Nanobody substitutions against a polymerase nucleotidyl transferase domain-containing protein

The target is a polymerase nucleotidyl transferase domain-containing protein from unclassified Betaproteobacteria.

Target sequence, possibly one domain of the protein: MRAQVLAQKPLLRAVAARHGVRSLALFGSAARGEARAASDLDFLVELEEGRSLVDLVGVKQDLEALFGRPVDAFTRASLRPEVRAAARADLVRII

Starting nanobody, numbered sequentially rather than by an antibody scheme: QVQLVESGGGLVQPGRSLRLSCAASGYTGSNYYSAWYRQAPGKQRELVASIIDDDLTGYADSVKGRFTISRDNGKNTVYLQMNSLKPEDTAVYYCNVRFKDYWGQGTQVTVSS

A model of the two together, with the target as the first chain:
């Protein structure tokens, strides 16, 4: 799954441009190479200034359309501290 | 059962154009993701172009500005317009839909110098 996500970098750049995303990273089981075929994909999203939760929902929706599976899109503030620490160790930077 | 039929390949001279088509059938529900991949002899299959909905597109650097991916409205047909073809574009071209591991036989594109 990790390599499959990275292969989509051109389209992921288009999603990021559409919604004002400064950075995009994969984390969790997919980033560790442990994801199953039906597992959710977890993304850490940093939005540009002036963007809102509407843009975050748009990112989630485009990623779900791309990957055909549930996607969770988080900001750093939306992660619990222990999850944030674990995610930092696992991050696969895409943008 | 999903079926993908790629067509439109052929032998062309450098600088010419081809238009590939992919007809997809046998699945239920909406499909918003489509892509074209290619595989040259002795190389790994590589992403060439991808699209979600009918407006967000991504291209490999090697084809940007020369190739255009599109979908027809209301049909399960995906196109790849290939302009200014180069010998390096020689490969079997495969389409992919729904981001699933479904592959047809592909269509051969040969650009002879």

Every structure and outcome here is a computer prediction, with no lab measurement behind it.

1. The first variant is Tyr33Pro, in CDR1, where the binder's tyrosine hydrogen-bonds to target Gln8 and rests against Gln8, Leu11 and Leu66. The binder is modified through this substitution, and its predicted affinity falls far below that of the starting design, which remains the incumbent. No reliable binding pose emerges. Proline probably cannot reach the two target leucines as a longer side chain does, and it also constrains the backbone and removes an amide hydrogen.

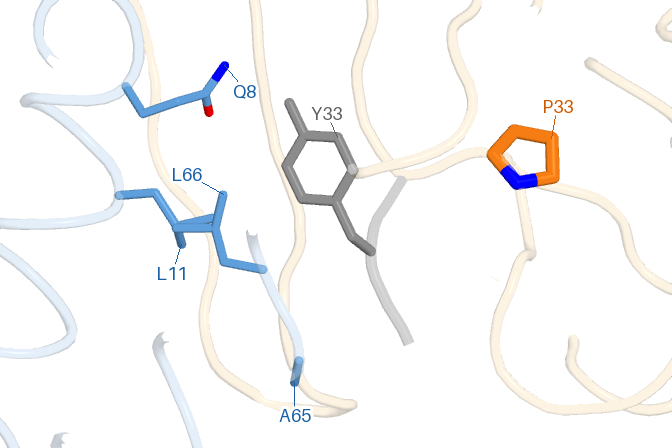
Tyr33Pro laid onto the earlier design's pose, with the old side chain gray, the new one orange, and target Gln8, Leu11, Ala65 and Leu66 blue. Dashes in these pictures mark polar contacts in a single prediction; the text counts only contacts that most of the models share.

2. Phe99Asn replaces a CDR3 ring that lies against target Gln4, Gln8, Leu66 and Phe67. Computed affinity following this substitution turns out much lower than the incumbent's. The nanobody can no longer be placed with confidence. A small polar amide is presumably a poor cover for the hydrophobic surface formed by Leu66 and Phe67.

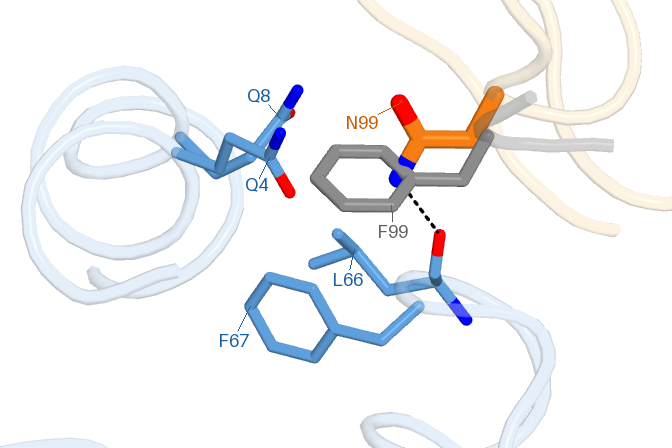
Phe99Asn, shown with target Gln4, Gln8, Leu66 and Phe67.

3. Asp54Ser changes a CDR2 aspartate that has no consistent contact with the target. With it applied, predicted binding is enhanced, and this variant becomes the incumbent. The serine makes no consistent contact either, so the contacts do not explain the gain. One possibility is that the loop benefits from less crowding of negative charge, since binder positions 53 to 55 start out as consecutive aspartates.

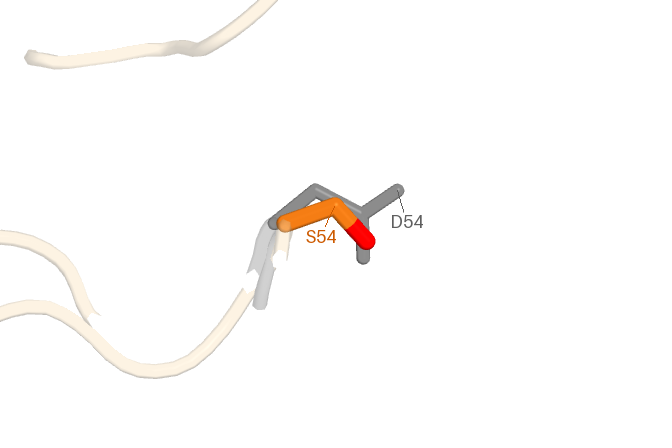
Asp54Ser, with no target residue near enough to be drawn.

4. Phe99Trp enlarges the CDR3 ring that meets target Gln4, Gln8, Leu66 and Phe67. The change badly hurts modelled binding relative to the incumbent and is dropped. Tryptophan still touches Gln4, Gln8 and Phe67, but it loses Leu66. This suggests that an aromatic ring is not enough, and that the larger indole cannot settle into the space phenylalanine occupies.

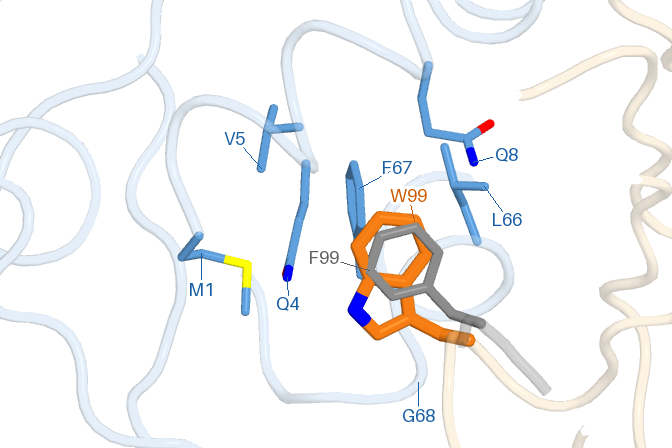
Phe99Trp among target residues including Gln4, Gln8, Leu66 and Phe67.

5. Phe99Ile puts a branched aliphatic side chain in place of the same ring and its contacts with target Gln4, Gln8, Leu66 and Phe67. After this substitution, the binder is expected to hold the target far more loosely than the incumbent does. Isoleucine keeps Gln8, Leu66 and Phe67, while the Gln4 contact passes to binder Lys100. The similar contacts hardly account for so large a loss, but the site seems to prefer phenylalanine's particular size and flat shape. Phe99 stays.

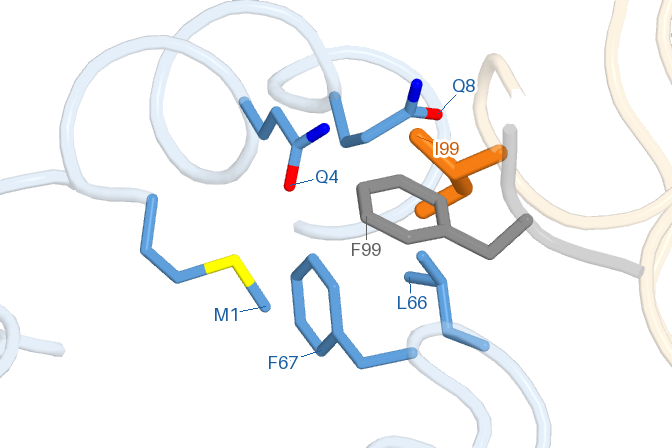
Phe99Ile beside target Met1, Gln4, Gln8, Leu66 and Phe67.

6. Tyr33Trp returns to the CDR1 tyrosine that hydrogen-bonds to target Gln8 and leans on Leu11 and Leu66. The binder bearing tryptophan is predicted to stick far worse than the incumbent, so tyrosine is retained. There is no trustworthy pose from which to read new contacts. The likeliest inference is that the fused rings are too bulky for this spot.

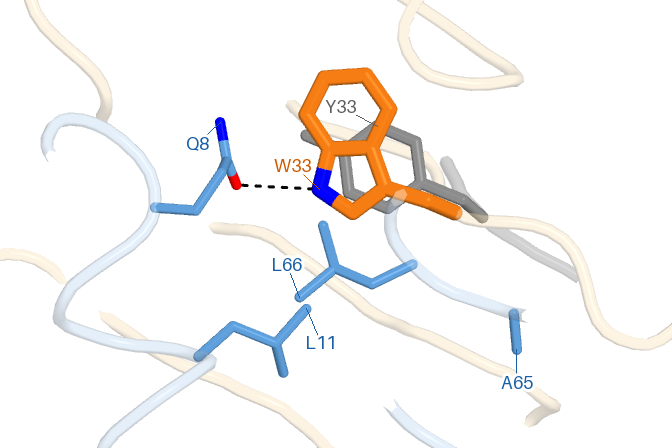
Tyr33Trp with target Gln8, Leu11, Ala65 and Leu66.

7. Asp55Gly removes a CDR2 side chain that forms a salt bridge with target Arg18. With the binder modified this way, its computed affinity rises, and the new incumbent carries both Asp54Ser and Asp55Gly. Glycine has no persistent target contact, but binder Ser54 gains a hydrogen bond to target Asp62, and binder Ile52 now reaches target Ala65. Glycine's backbone freedom may let the loop sit better, and shedding a negative charge could ease its approach to Asp62. An exposed salt bridge can apparently be worth less than well-seated neighbours.

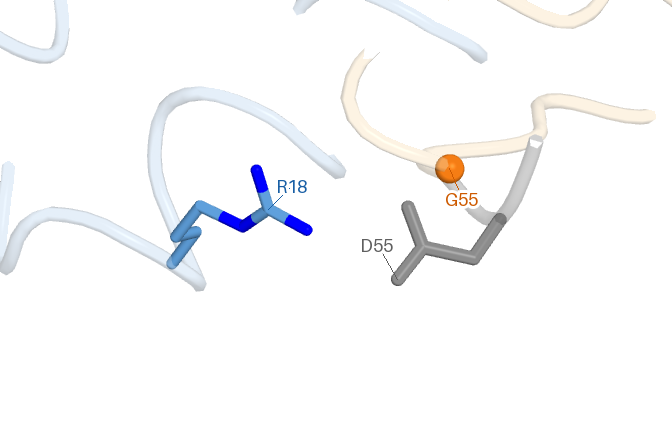
Asp55Gly, shown with target Arg18.

8. Gly58Val adds a side chain at a CDR2 position that only grazes target Pro10 and Leu11. Predicted affinity following the substitution turns out far lower, and the incumbent keeps its glycine. The variant has no dependable pose. Valine may crowd the target helix or strain a backbone shape that suits glycine, so light contact need not mean spare room.

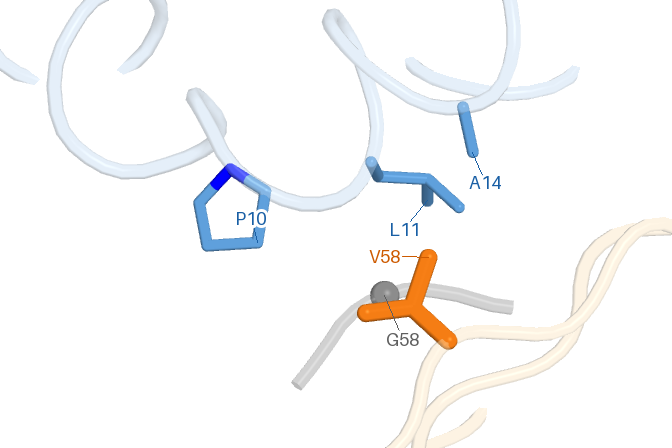
Gly58Val next to target Pro10, Leu11 and Ala14.

9. Ser54Ile replaces a serine that, in the incumbent, hydrogen-bonds to target Arg18 and Asp62, with a backbone hydrogen bond to Arg18 as well. With isoleucine in place, modelled binding is sharply reduced, and serine stays. Position 54 loses its hold on the target, and binder Ile52 loses target Ala65. Isoleucine has no hydroxyl to offer these charged residues, and its bulk probably shifts the loop away.

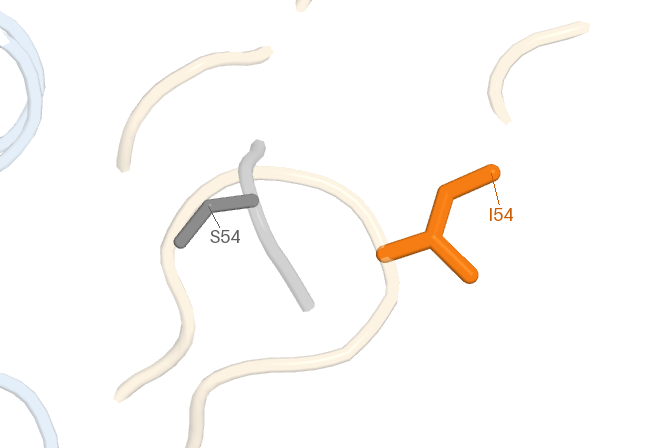
Ser54Ile, with the old binder laid onto the new pose and no target residue close enough to draw.

10. Tyr33Leu removes the CDR1 ring and hydroxyl that engage target Gln8, Leu11 and Leu66. The change is about neutral for predicted binding and is not carried forward. Leucine touches Gln8 and Leu66, and its backbone hydrogen-bonds to the backbone of target Ala65. Elsewhere, binder Ser50 gains a hydrogen bond to Gln8, binder Leu47 and Phe99 pick up target Pro10 and Val5 respectively, and binder Tyr32 loses Ala65. These adjustments plausibly offset the missing tyrosine contacts, allowing a medium-sized hydrophobic residue to serve where proline and tryptophan do not.

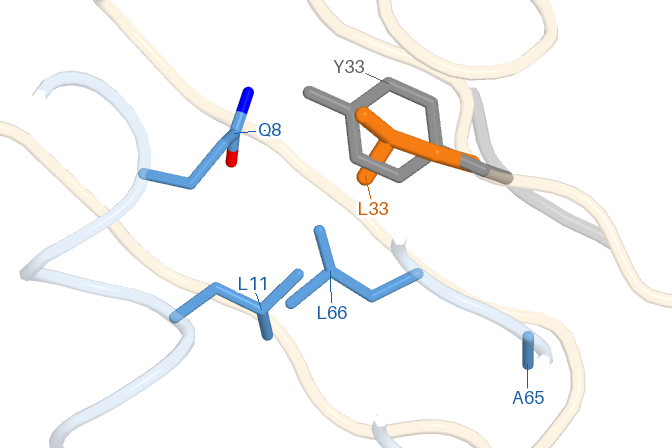
Tyr33Leu alongside target Gln8, Leu11, Ala65 and Leu66.

11. Ser54Trp puts an indole where the binder's serine hydrogen-bonds to target Arg18 and Asp62. After this substitution, the binder is predicted to grip much more loosely than the incumbent does, and its placement on the target becomes uncertain. Together with the isoleucine result, this points to a need for a small polar residue beside the two charges. Ser54 is kept.

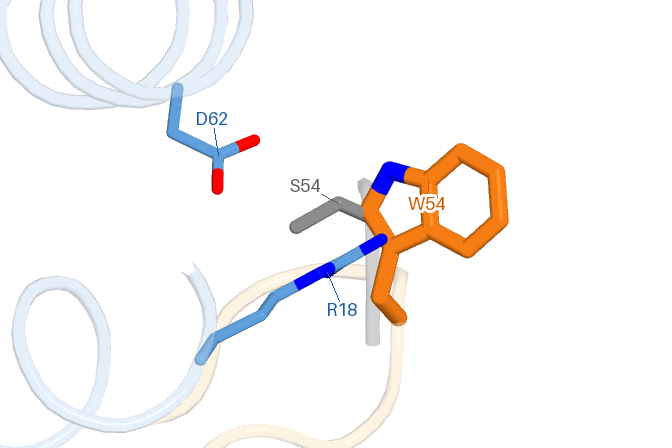
Ser54Trp with target Arg18 and Asp62.

12. Ile52Tyr alters a CDR2 residue nestled against target Leu11, Asp62, Ala65 and Leu66. The binder bearing it is expected to stick far worse than the incumbent, and the variant is set aside. No convincing complex is predicted. Tyrosine is longer, flatter and more polar than isoleucine, and it probably fits this largely hydrophobic patch poorly.

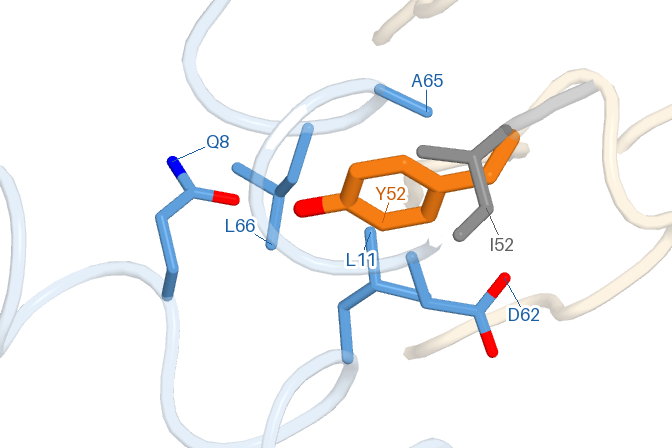
Ile52Tyr laid onto the earlier design's pose, with target Gln8, Leu11, Asp62, Ala65 and Leu66.

13. Tyr59Phe takes the hydroxyl off a CDR2 residue that just brushes target Pro10. The binder's computed affinity holds roughly steady through this modification, and the incumbent stands. Phenylalanine brushes Pro10 just as lightly, which suggests that the hydroxyl contributes little at this edge of the interface.

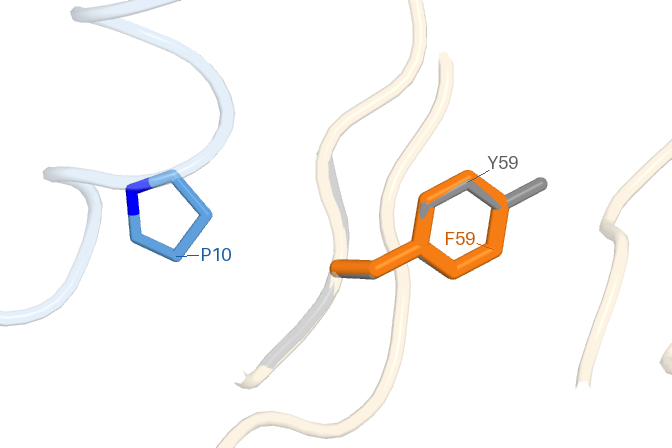
Tyr59Phe near target Pro10.

14. Ile52Val trims one carbon from the binder side chain that meets target Leu11, Asp62, Ala65 and Leu66. Modelled affinity following the trim turns out far below the incumbent's, so isoleucine remains. The pose is too uncertain to show which contacts survive. With both a larger and a smaller replacement faring badly, position 52 appears to depend on a close match of shape.

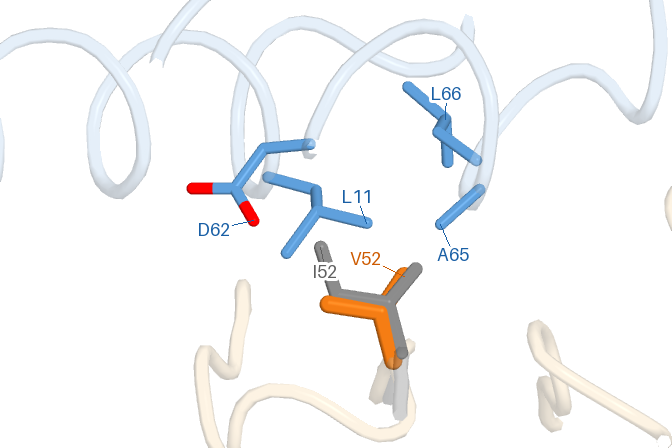
Ile52Val with target Leu11, Asp62, Ala65 and Leu66.

15. Leu56Glu introduces a charge where the CDR2 leucine lies along target Ala14, Val15 and Arg18. With it applied, predicted binding is greatly reduced, and the incumbent is unchanged. No credible pose results. Although glutamate could in principle pair with Arg18, that probably cannot repay the cost of replacing hydrophobic packing with a carboxylate against Ala14 and Val15.

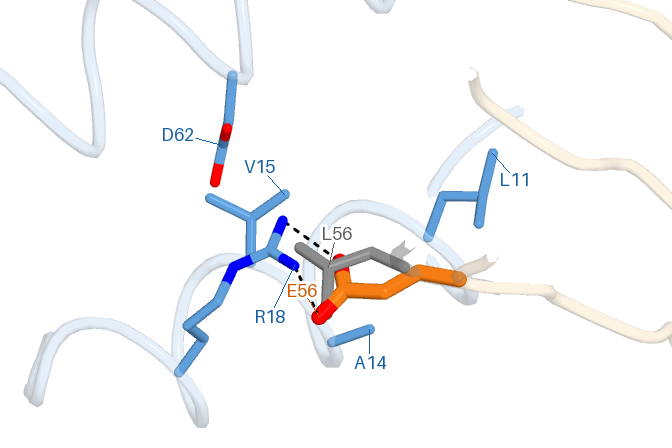
Leu56Glu among target Leu11, Ala14, Val15, Arg18 and Asp62.

16. Tyr32Gly removes a CDR1 ring that rests on target Ala65. The change helps predicted binding, and this variant takes over as the incumbent. Glycine only skims Ala65, so the contacts offer no clear explanation. The ring may have been a hindrance, or a more flexible backbone may help the neighbouring binder Tyr33 settle.

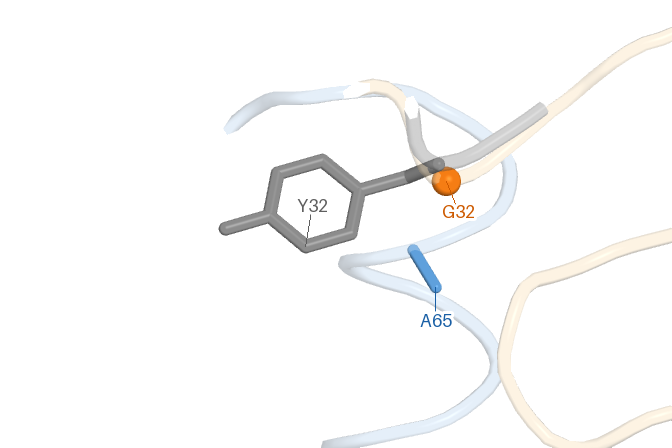
Tyr32Gly beside target Ala65.

The best design overall combines Tyr32Gly, Asp54Ser and Asp55Gly. It is predicted to bind far better than the starting nanobody, and its interface is modelled with confidence.

Final sequence: QVQLVESGGGLVQPGRSLRLSCAASGYTGSNGYSAWYRQAPGKQRELVASIIDSGLTGYADSVKGRFTISRDNGKNTVYLQMNSLKPEDTAVYYCNVRFKDYWGQGTQVTVSS

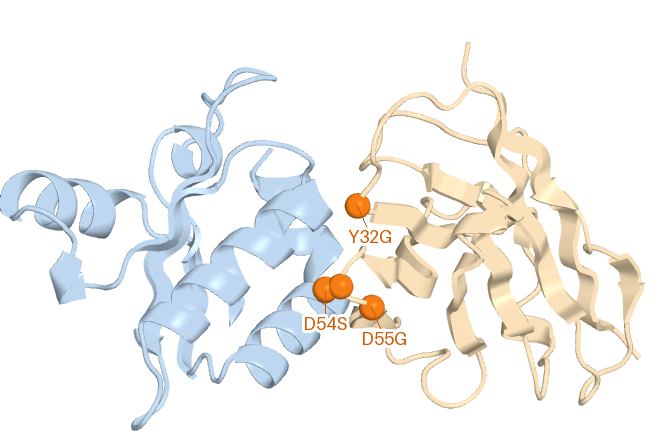
The whole final complex, with the target pale blue, the binder pale orange, and side chains that differ from the start as orange spheres.

The predictions favor a binder that covers the target's helical, hydrophobic patch with closely fitting side chains. Binder Phe99 sits on target Leu66 and Phe67, binder Ile52 on Leu11, Ala65 and Leu66, and binder Leu56 on Ala14 and Val15. None of the three tolerates the replacements tried. Binder position 33 suits tyrosine or, about equally, leucine. Target Gln8 also draws on the binder's framework, with a hydrogen bond from Tyr37 and packing from Leu47, though neither position is varied here.

Beside target Arg18 and Asp62, the predictions favor a small hydrogen-bonding serine at binder position 54 and glycine at 55, even at the price of a salt bridge. They also prefer glycine to tyrosine at binder position 32 and are indifferent to the hydroxyl at 59. In the binder, they argue against proline or tryptophan at 33, resizing 52 or 99, a small polar residue at 99, hydrophobic bulk at 54, a negative charge at 56, and valine in place of Gly58.